Substitutions in a minibinder against a Spirochaetota cupin

The binder covered a patch of strands and loops on a cupin from Spirochaetota, where aliphatic side chains, a proline and a tyrosine lay alongside several glutamates and an arginine. All structures were computed, and every statement about binding came from a prediction of the interface, not from a measurement.

Target sequence, possibly one domain of the protein: MTEQYYYKSTTEREFDCVKDDERLIETLSDKGYTVYAIAQKSNQLIPYHEHPSEEMVIVLSGKVRYIVEEEIVDLEEGDIIRVRPHSVHSMIGISENGISNLLLVFI

Starting minibinder, 89 residues: MSEEIKKAKEEIIKISKNFIKEKFAKVEDSEENRKKREEAEKIVEQAESADNDTFMYLVQKLMALFPNDIEFLEKLVKAHKKLREEIAQ

Predicted complex (target, then binder):
Amino acid sequence: MTEQYYYKSTTEREFDCVKDDERLIETLSDKGYTVYAIAQKSNQLIPYHEHPSEEMVIVLSGKVRYIVEEEIVDLEEGDIIRVRPHSVHSMIGISENGISNLLLVFI
Amino acid sequence: MSEEIKKAKEEIIKISKNFIKEKFAKVEDSEENRKKREEAEKIVEQAESADNDTFMYLVQKLMALFPNDIEFLEKLVKAHKKLREEIAQ
């Protein structure tokens, strides 16, 4: 399976911990990652960009839409996206509840 | 501006104008729908005279206005990527 620009997964698959935000943050921090907590407003656009780090976003609640290169990728609670280095991407909050709570990690 | 970039921008404008026309021919005439059509048309109008960076951003704003119109979004994302690649050359 070729994942040229991104990989989609779940917290259950990767961390064996669903809906335990503190445990998830602790696990990532123990691996040496800096973890950013983001409250993404619905309709707030993070415009197209790219960077040398792999971007991991974990959706704790709500719903976001990534566009990676030419693919539309919707993520909801428990979903993870890993955007490969230098892949052009954008993100927008699409939660009906007005806010999506995310963890952001650059690897 | 290169002809390839101009052509890619024109394709995006064509896709967008056709979608707006077709979308709003099918919906009821309400204040909400009129405002949404006006916002979309304003974005397209602004894009027609915008530099490359602003054009790229305005297209993303247009995509955000129609989150459930997947067929439109797929067409626009593909055309937007082609434009991005032409600009980078």

The target's strands contributed Leu45, Arg65, Ile67, Ile72 and Ile92, among others, and its loops supplied Pro47, Tyr48, Glu69, Glu70 and Val88. The binder met this surface with Tyr57, Gln60 and Met63 on helix 3, Pro67 in the following loop, and Val77, His80, Lys81 and Arg84 on helix 4. Each step was made on, and compared with, the best design so far, called the parent sequence.

Step 1, V77R, gave a large predicted loss. The binder's Val77 had rested against target Ile67, Glu70 and Ile72, and with arginine the binder could not be placed reliably. A long, charged side chain probably fitted poorly beside the two isoleucines, despite the glutamates nearby.

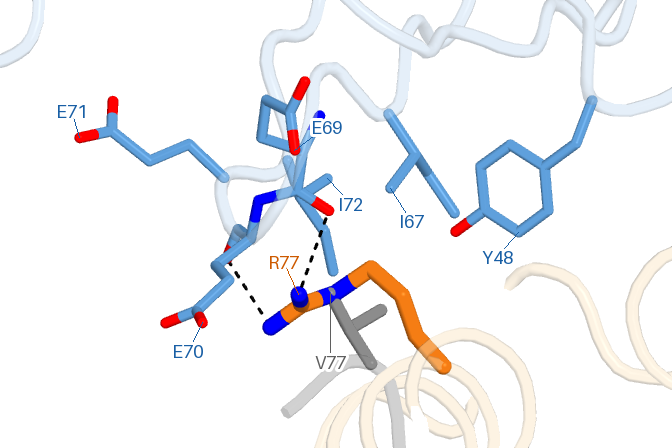
V77R beside target Ile67, Glu70 and Ile72, with the old side chain in gray, the new one in orange and target residues in blue. The close-ups each come from a single predicted structure, whose polar contacts are dashed; the text follows the consensus of the predictions, so the two can differ.

Step 2, M63Y/I70L, produced a predicted gain and became the parent sequence. On helix 3, Met63 had touched target Ile67. Tyrosine kept that contact and also lay against target Tyr48 and hydrogen-bonded to it, as a ring with a polar tip can. Binder position 70, on helix 4, only grazed target Arg65 before and after. The tyrosine seemed the likelier cause, but neither substitution was tested alone.

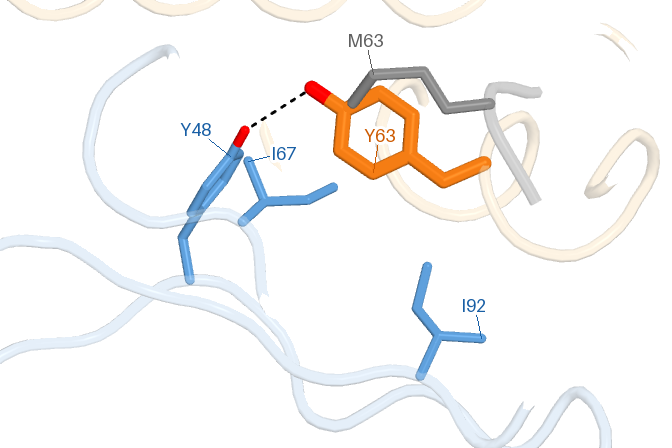
M63Y with target Tyr48, Ile67 and Ile92.

In step 3, Q60M/K61I led to a large predicted loss. Gln60 on helix 3 had packed against target Pro47 and Tyr48 and hydrogen-bonded to the Tyr48 backbone, while its neighbour Lys61 just reached target Leu45. No dependable complex emerged. Methionine lacks glutamine's amide, so losing that bond was a plausible cause, though the two substitutions were not separated.

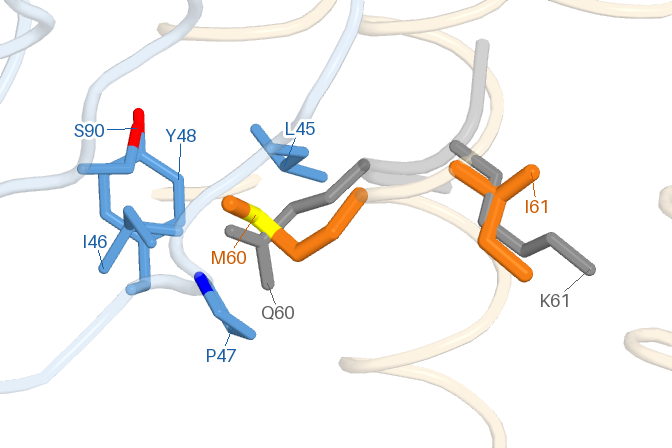
Q60M/K61I near target Leu45, Pro47, Tyr48 and Ser90.

Step 4 was E4K, and the result was a predicted loss. This position on the binder's helix 1 made no consistent contact with the target as either glutamate or lysine. The substitution reversed a charge, but the contacts did not explain the outcome.

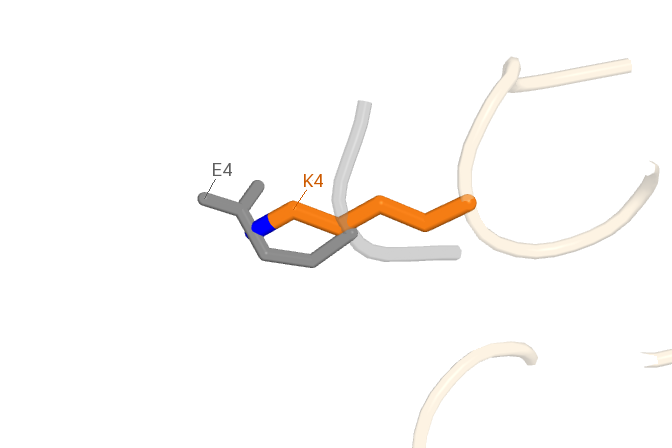
E4K on the binder, with no target residue close enough to draw.

R84F, in step 5, brought a large predicted loss. Arg84 on helix 4 had formed a salt bridge with target Glu69 and leaned on target Val88. With phenylalanine, the binder's placement became uncertain. The ring offered nonpolar surface but no positive charge, which probably left the glutamate without a suitable partner.

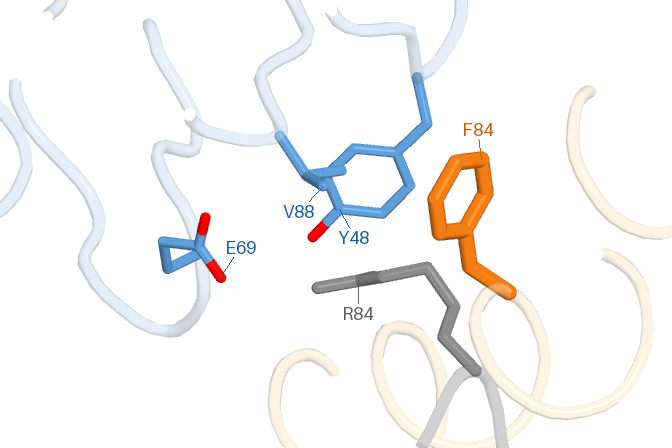
R84F with target Tyr48, Glu69 and Val88.

Step 6 introduced Y57I, for a predicted loss. Tyr57 on helix 3 had lain against target Pro47, whereas isoleucine only brushed target Leu45. The binder's Arg84 picked up a contact with target Tyr48, but this did not compensate. Aromatic rings often stack well on proline, and the shorter, branched side chain apparently could not stand in for one.

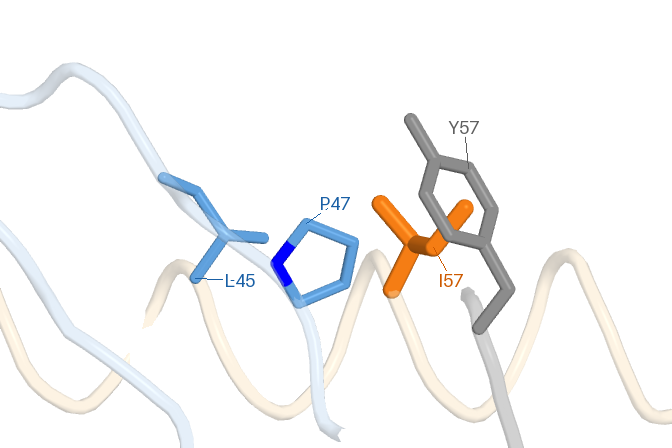
Y57I beside target Leu45 and Pro47.

With R84V in step 7 came a large predicted loss. Valine could not reproduce the salt bridge from binder Arg84 to target Glu69, and no trustworthy binding mode was found. An aromatic and a small aliphatic residue had now fared alike, suggesting that the position needed arginine's charge and reach.

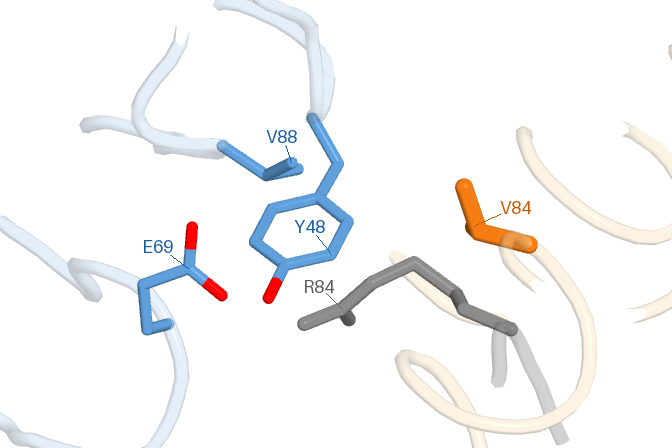
R84V with target Tyr48, Glu69 and Val88.

Step 8 combined two substitutions, Q60V/K78N, and the predicted loss was large. The binder gave up the amide that bonded to the backbone of target Tyr48, along with a helix 4 lysine that lightly touched target Glu70. Its position on the target was left unresolved. Either the missing hydrogen bond or the missing charge could have contributed.

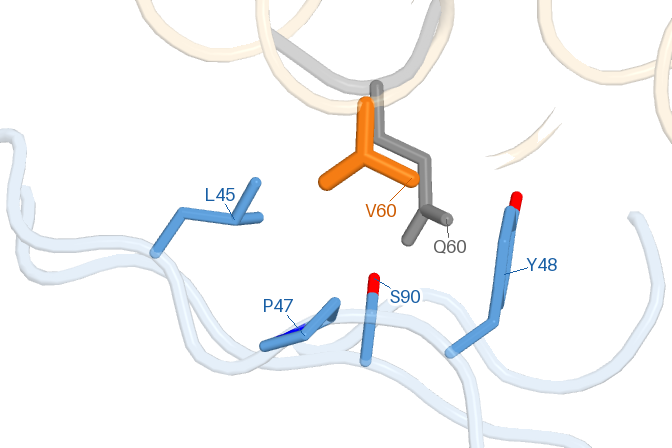
Q60V, with the variant laid onto the earlier design's pose, near target Leu45, Pro47, Tyr48 and Ser90.

Step 9, E74I, also returned a large predicted loss. Glu74 on helix 4 had made only glancing contact with target Ile72, yet the isoleucine variant had no well-defined place on the target. A nonpolar residue might have looked a better match for that neighbour, and so faint a contact did not account for the result.

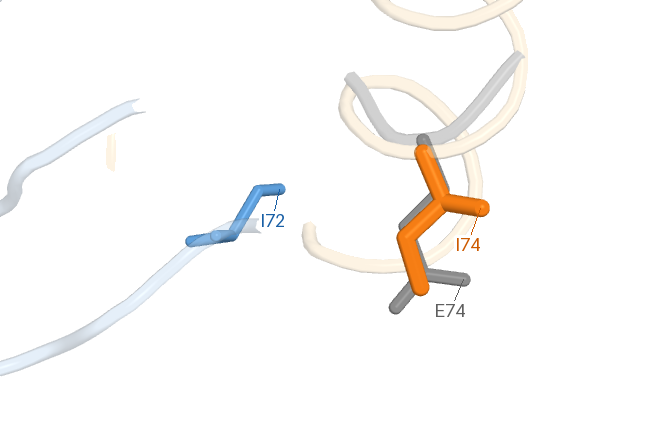
E74I next to target Ile72.

In step 10, V77H resulted in a large predicted loss. The fit of binder Val77 against target Ile67, Glu70 and Ile72 gave way to an uncertain complex. Histidine, like arginine, is bigger and more polar than valine, so both results pointed to a preference for a compact nonpolar residue, without distinguishing size from polarity.

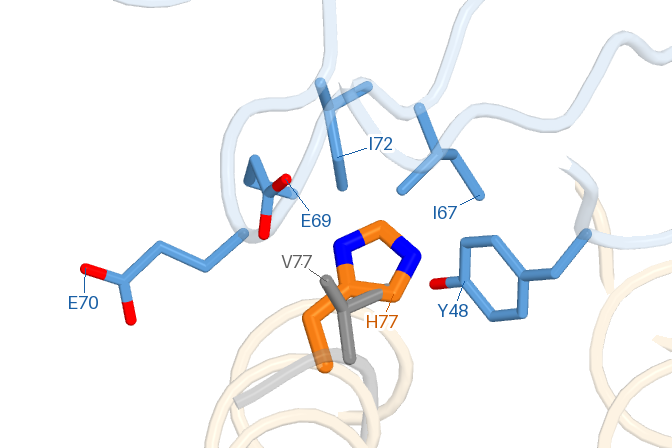
V77H, with the variant laid onto the earlier design's pose, among target residues including Ile67, Glu70 and Ile72.

Q60R/K61R followed in step 11 and showed a large predicted loss. The binder could not be positioned with any certainty. Arginine can donate hydrogen bonds, but it may have been too long to sit against target Pro47 and Tyr48 and meet the backbone as binder Gln60 had. A contribution from K61R, near target Leu45, could not be excluded.

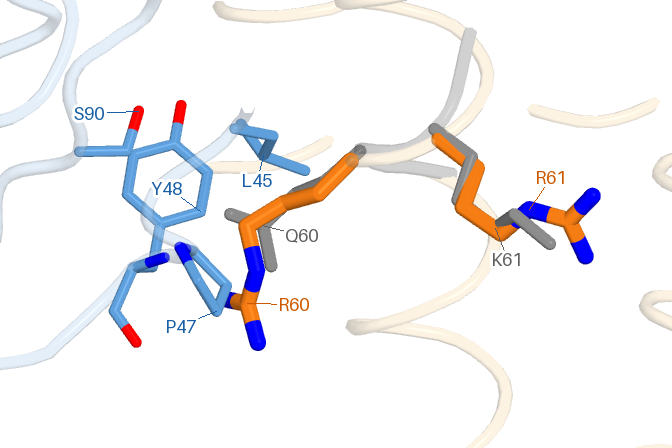
Q60R/K61R, with the variant laid onto the earlier design's pose, near target Leu45, Pro47, Tyr48 and Ser90.

Step 12 was M1S, which yielded a predicted gain. The binder's first residue lay in a loop and had no lasting contact with the target in either form, so the contacts offered no explanation. The substitution was carried forward, making the parent sequence M1S/M63Y/I70L.

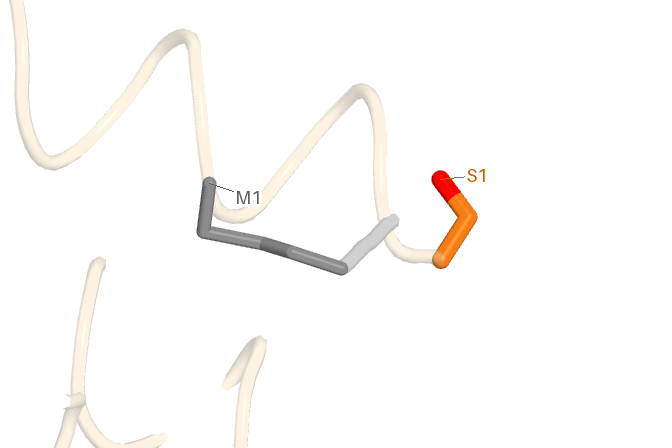
M1S, with the old binder laid onto the new pose and no target residue close enough to draw.

For step 13, Y63W/H80F, the outcome was a large predicted loss. In the parent sequence, Tyr63 hydrogen-bonded to target Tyr48 and nestled against target Tyr48, Ile67 and Ile92, while His80 on helix 4 also met Tyr48. The variant gave no reliable complex. Tryptophan added bulk and removed the hydroxyl, and phenylalanine removed histidine's polar nitrogens. Either could have upset the fit around the target's tyrosine, even though both positions stayed aromatic.

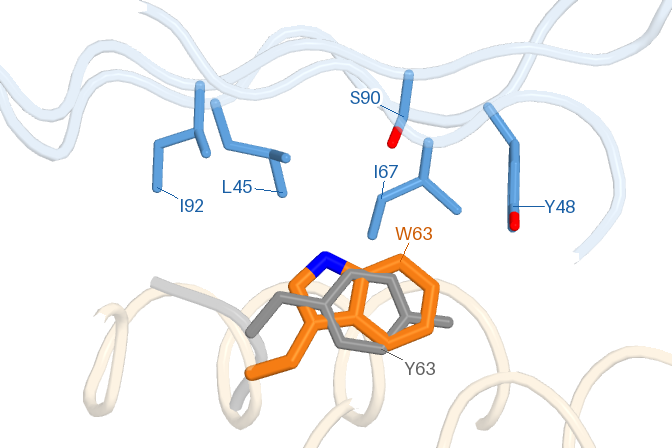
Y63W with target Leu45, Tyr48, Ile67, Ser90 and Ile92.

Step 14 made the substitution E74Q, at a large predicted loss. The binder's glutamine skimmed target Ile72 just as the glutamate had, so the contacts again left the result unexplained. Glutamine keeps nearly the same shape but, like isoleucine, is neutral. The negative charge may therefore have mattered, perhaps within the binder itself.

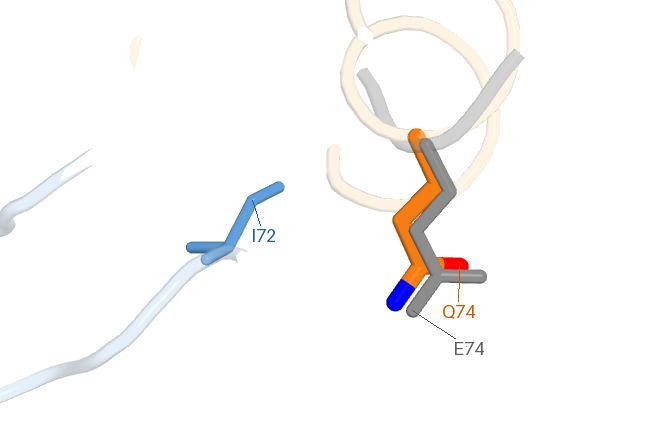
E74Q next to target Ile72.

In step 15, Q60V on its own caused a large predicted loss. Gln60 in the parent sequence touched target Leu45, Pro47 and Tyr48 and bonded to the Tyr48 backbone, whereas the valine variant found no convincing placement. This substitution was thus damaging without K78N. Valine is short and has no polar group, and the methionine and arginine variants were also consistent with a need for an amide at glutamine's length.

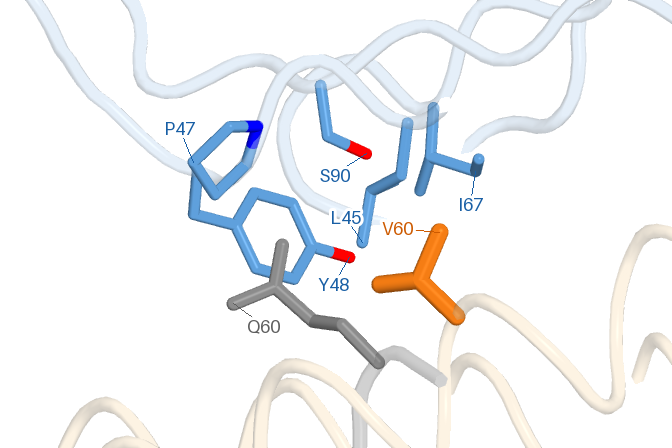
Q60V with target Leu45, Pro47, Tyr48, Ile67 and Ser90.

A64D, in step 16, registered a large predicted loss. Ala64 on helix 3 had scarcely reached target Asn43 and Ile92, and aspartate pressed against both. Elsewhere, binder Gln60 gained a hydrogen bond to target Ser90, while binder Tyr57 came away from target Pro47. The cost of holding a carboxylate against an isoleucine, together with the lost ring contact, may have outweighed the added contacts.

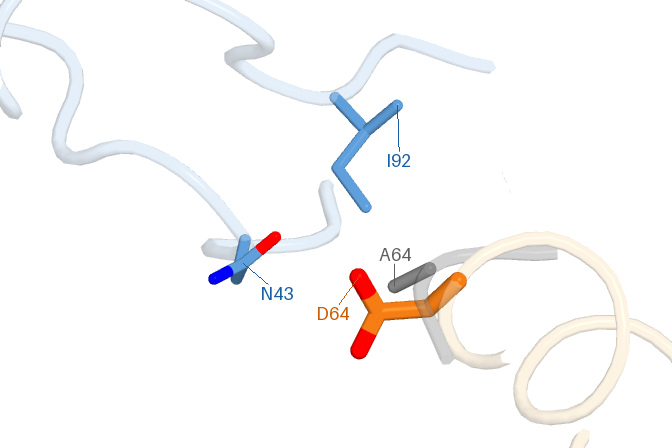
A64D beside target Asn43 and Ile92.

Step 17, K61L, gave a large predicted gain and was kept. This helix 3 position made only marginal contact with target Leu45 as either lysine or leucine, so no new contact accounted for the gain. Leucine may have suited that nonpolar neighbour better than a charged residue, or steadied the helix. The similarly nonpolar K61I had been tried only alongside Q60M, which could have masked any benefit.

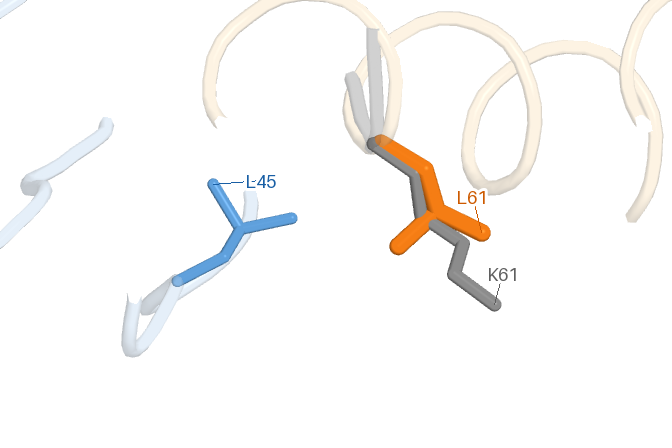
K61L next to target Leu45.

The best design overall was M1S/K61L/M63Y/I70L, which showed a large predicted gain over the start and a confidently modelled interface.

Final sequence: SSEEIKKAKEEIIKISKNFIKEKFAKVEDSEENRKKREEAEKIVEQAESADNDTFMYLVQLLYALFPNDLEFLEKLVKAHKKLREEIAQ

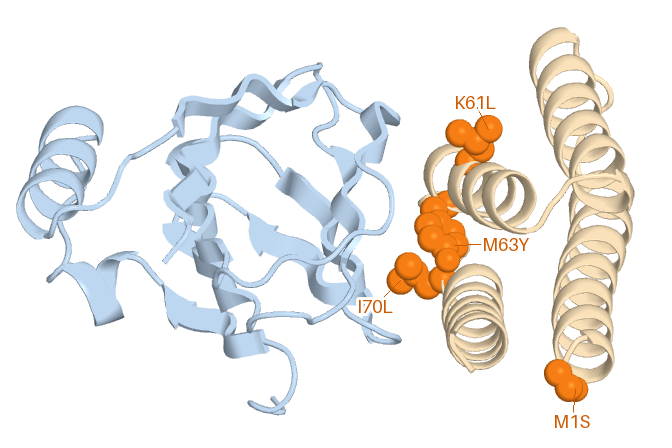
The whole final complex, with the target in pale blue, the binder in pale orange and the side chains that differ from the start as orange spheres.

On helix 3, the predictions favored side chains that combined packing with hydrogen bonding around target Pro47 and Tyr48. That meant an aromatic ring at binder position 57 against the proline, and glutamine at 60 to reach the Tyr48 backbone. Tyrosine at 63, introduced together with Leu70, bonded to target Tyr48 and covered target Ile67 and Ile92. Leucine was preferred to lysine at binder position 61, and small, neutral alanine to aspartate at 64. In the adjoining loop, the backbone of Pro67 hydrogen-bonded to target Arg65, though this residue was never varied.

On helix 4, the predictions favored a compact valine at 77 against target Ile67 and Ile72, and arginine at 84, which in the final model paired with target Glu69, bonded to its backbone and lay against target Tyr48 and Val88. The binder's Lys81 also formed a salt bridge with target Glu69, its Lys78 met target Glu70, and its His80 met target Tyr48, but none of the three was tested alone. The changes to avoid were replacing the binder's Gln60, putting larger polar residues at 77 or nonpolar ones at 84, and making the paired aromatic swap Y63W/H80F. The predictions also favored keeping the binder's Glu74 and Glu4, even though they had little or no contact with the target.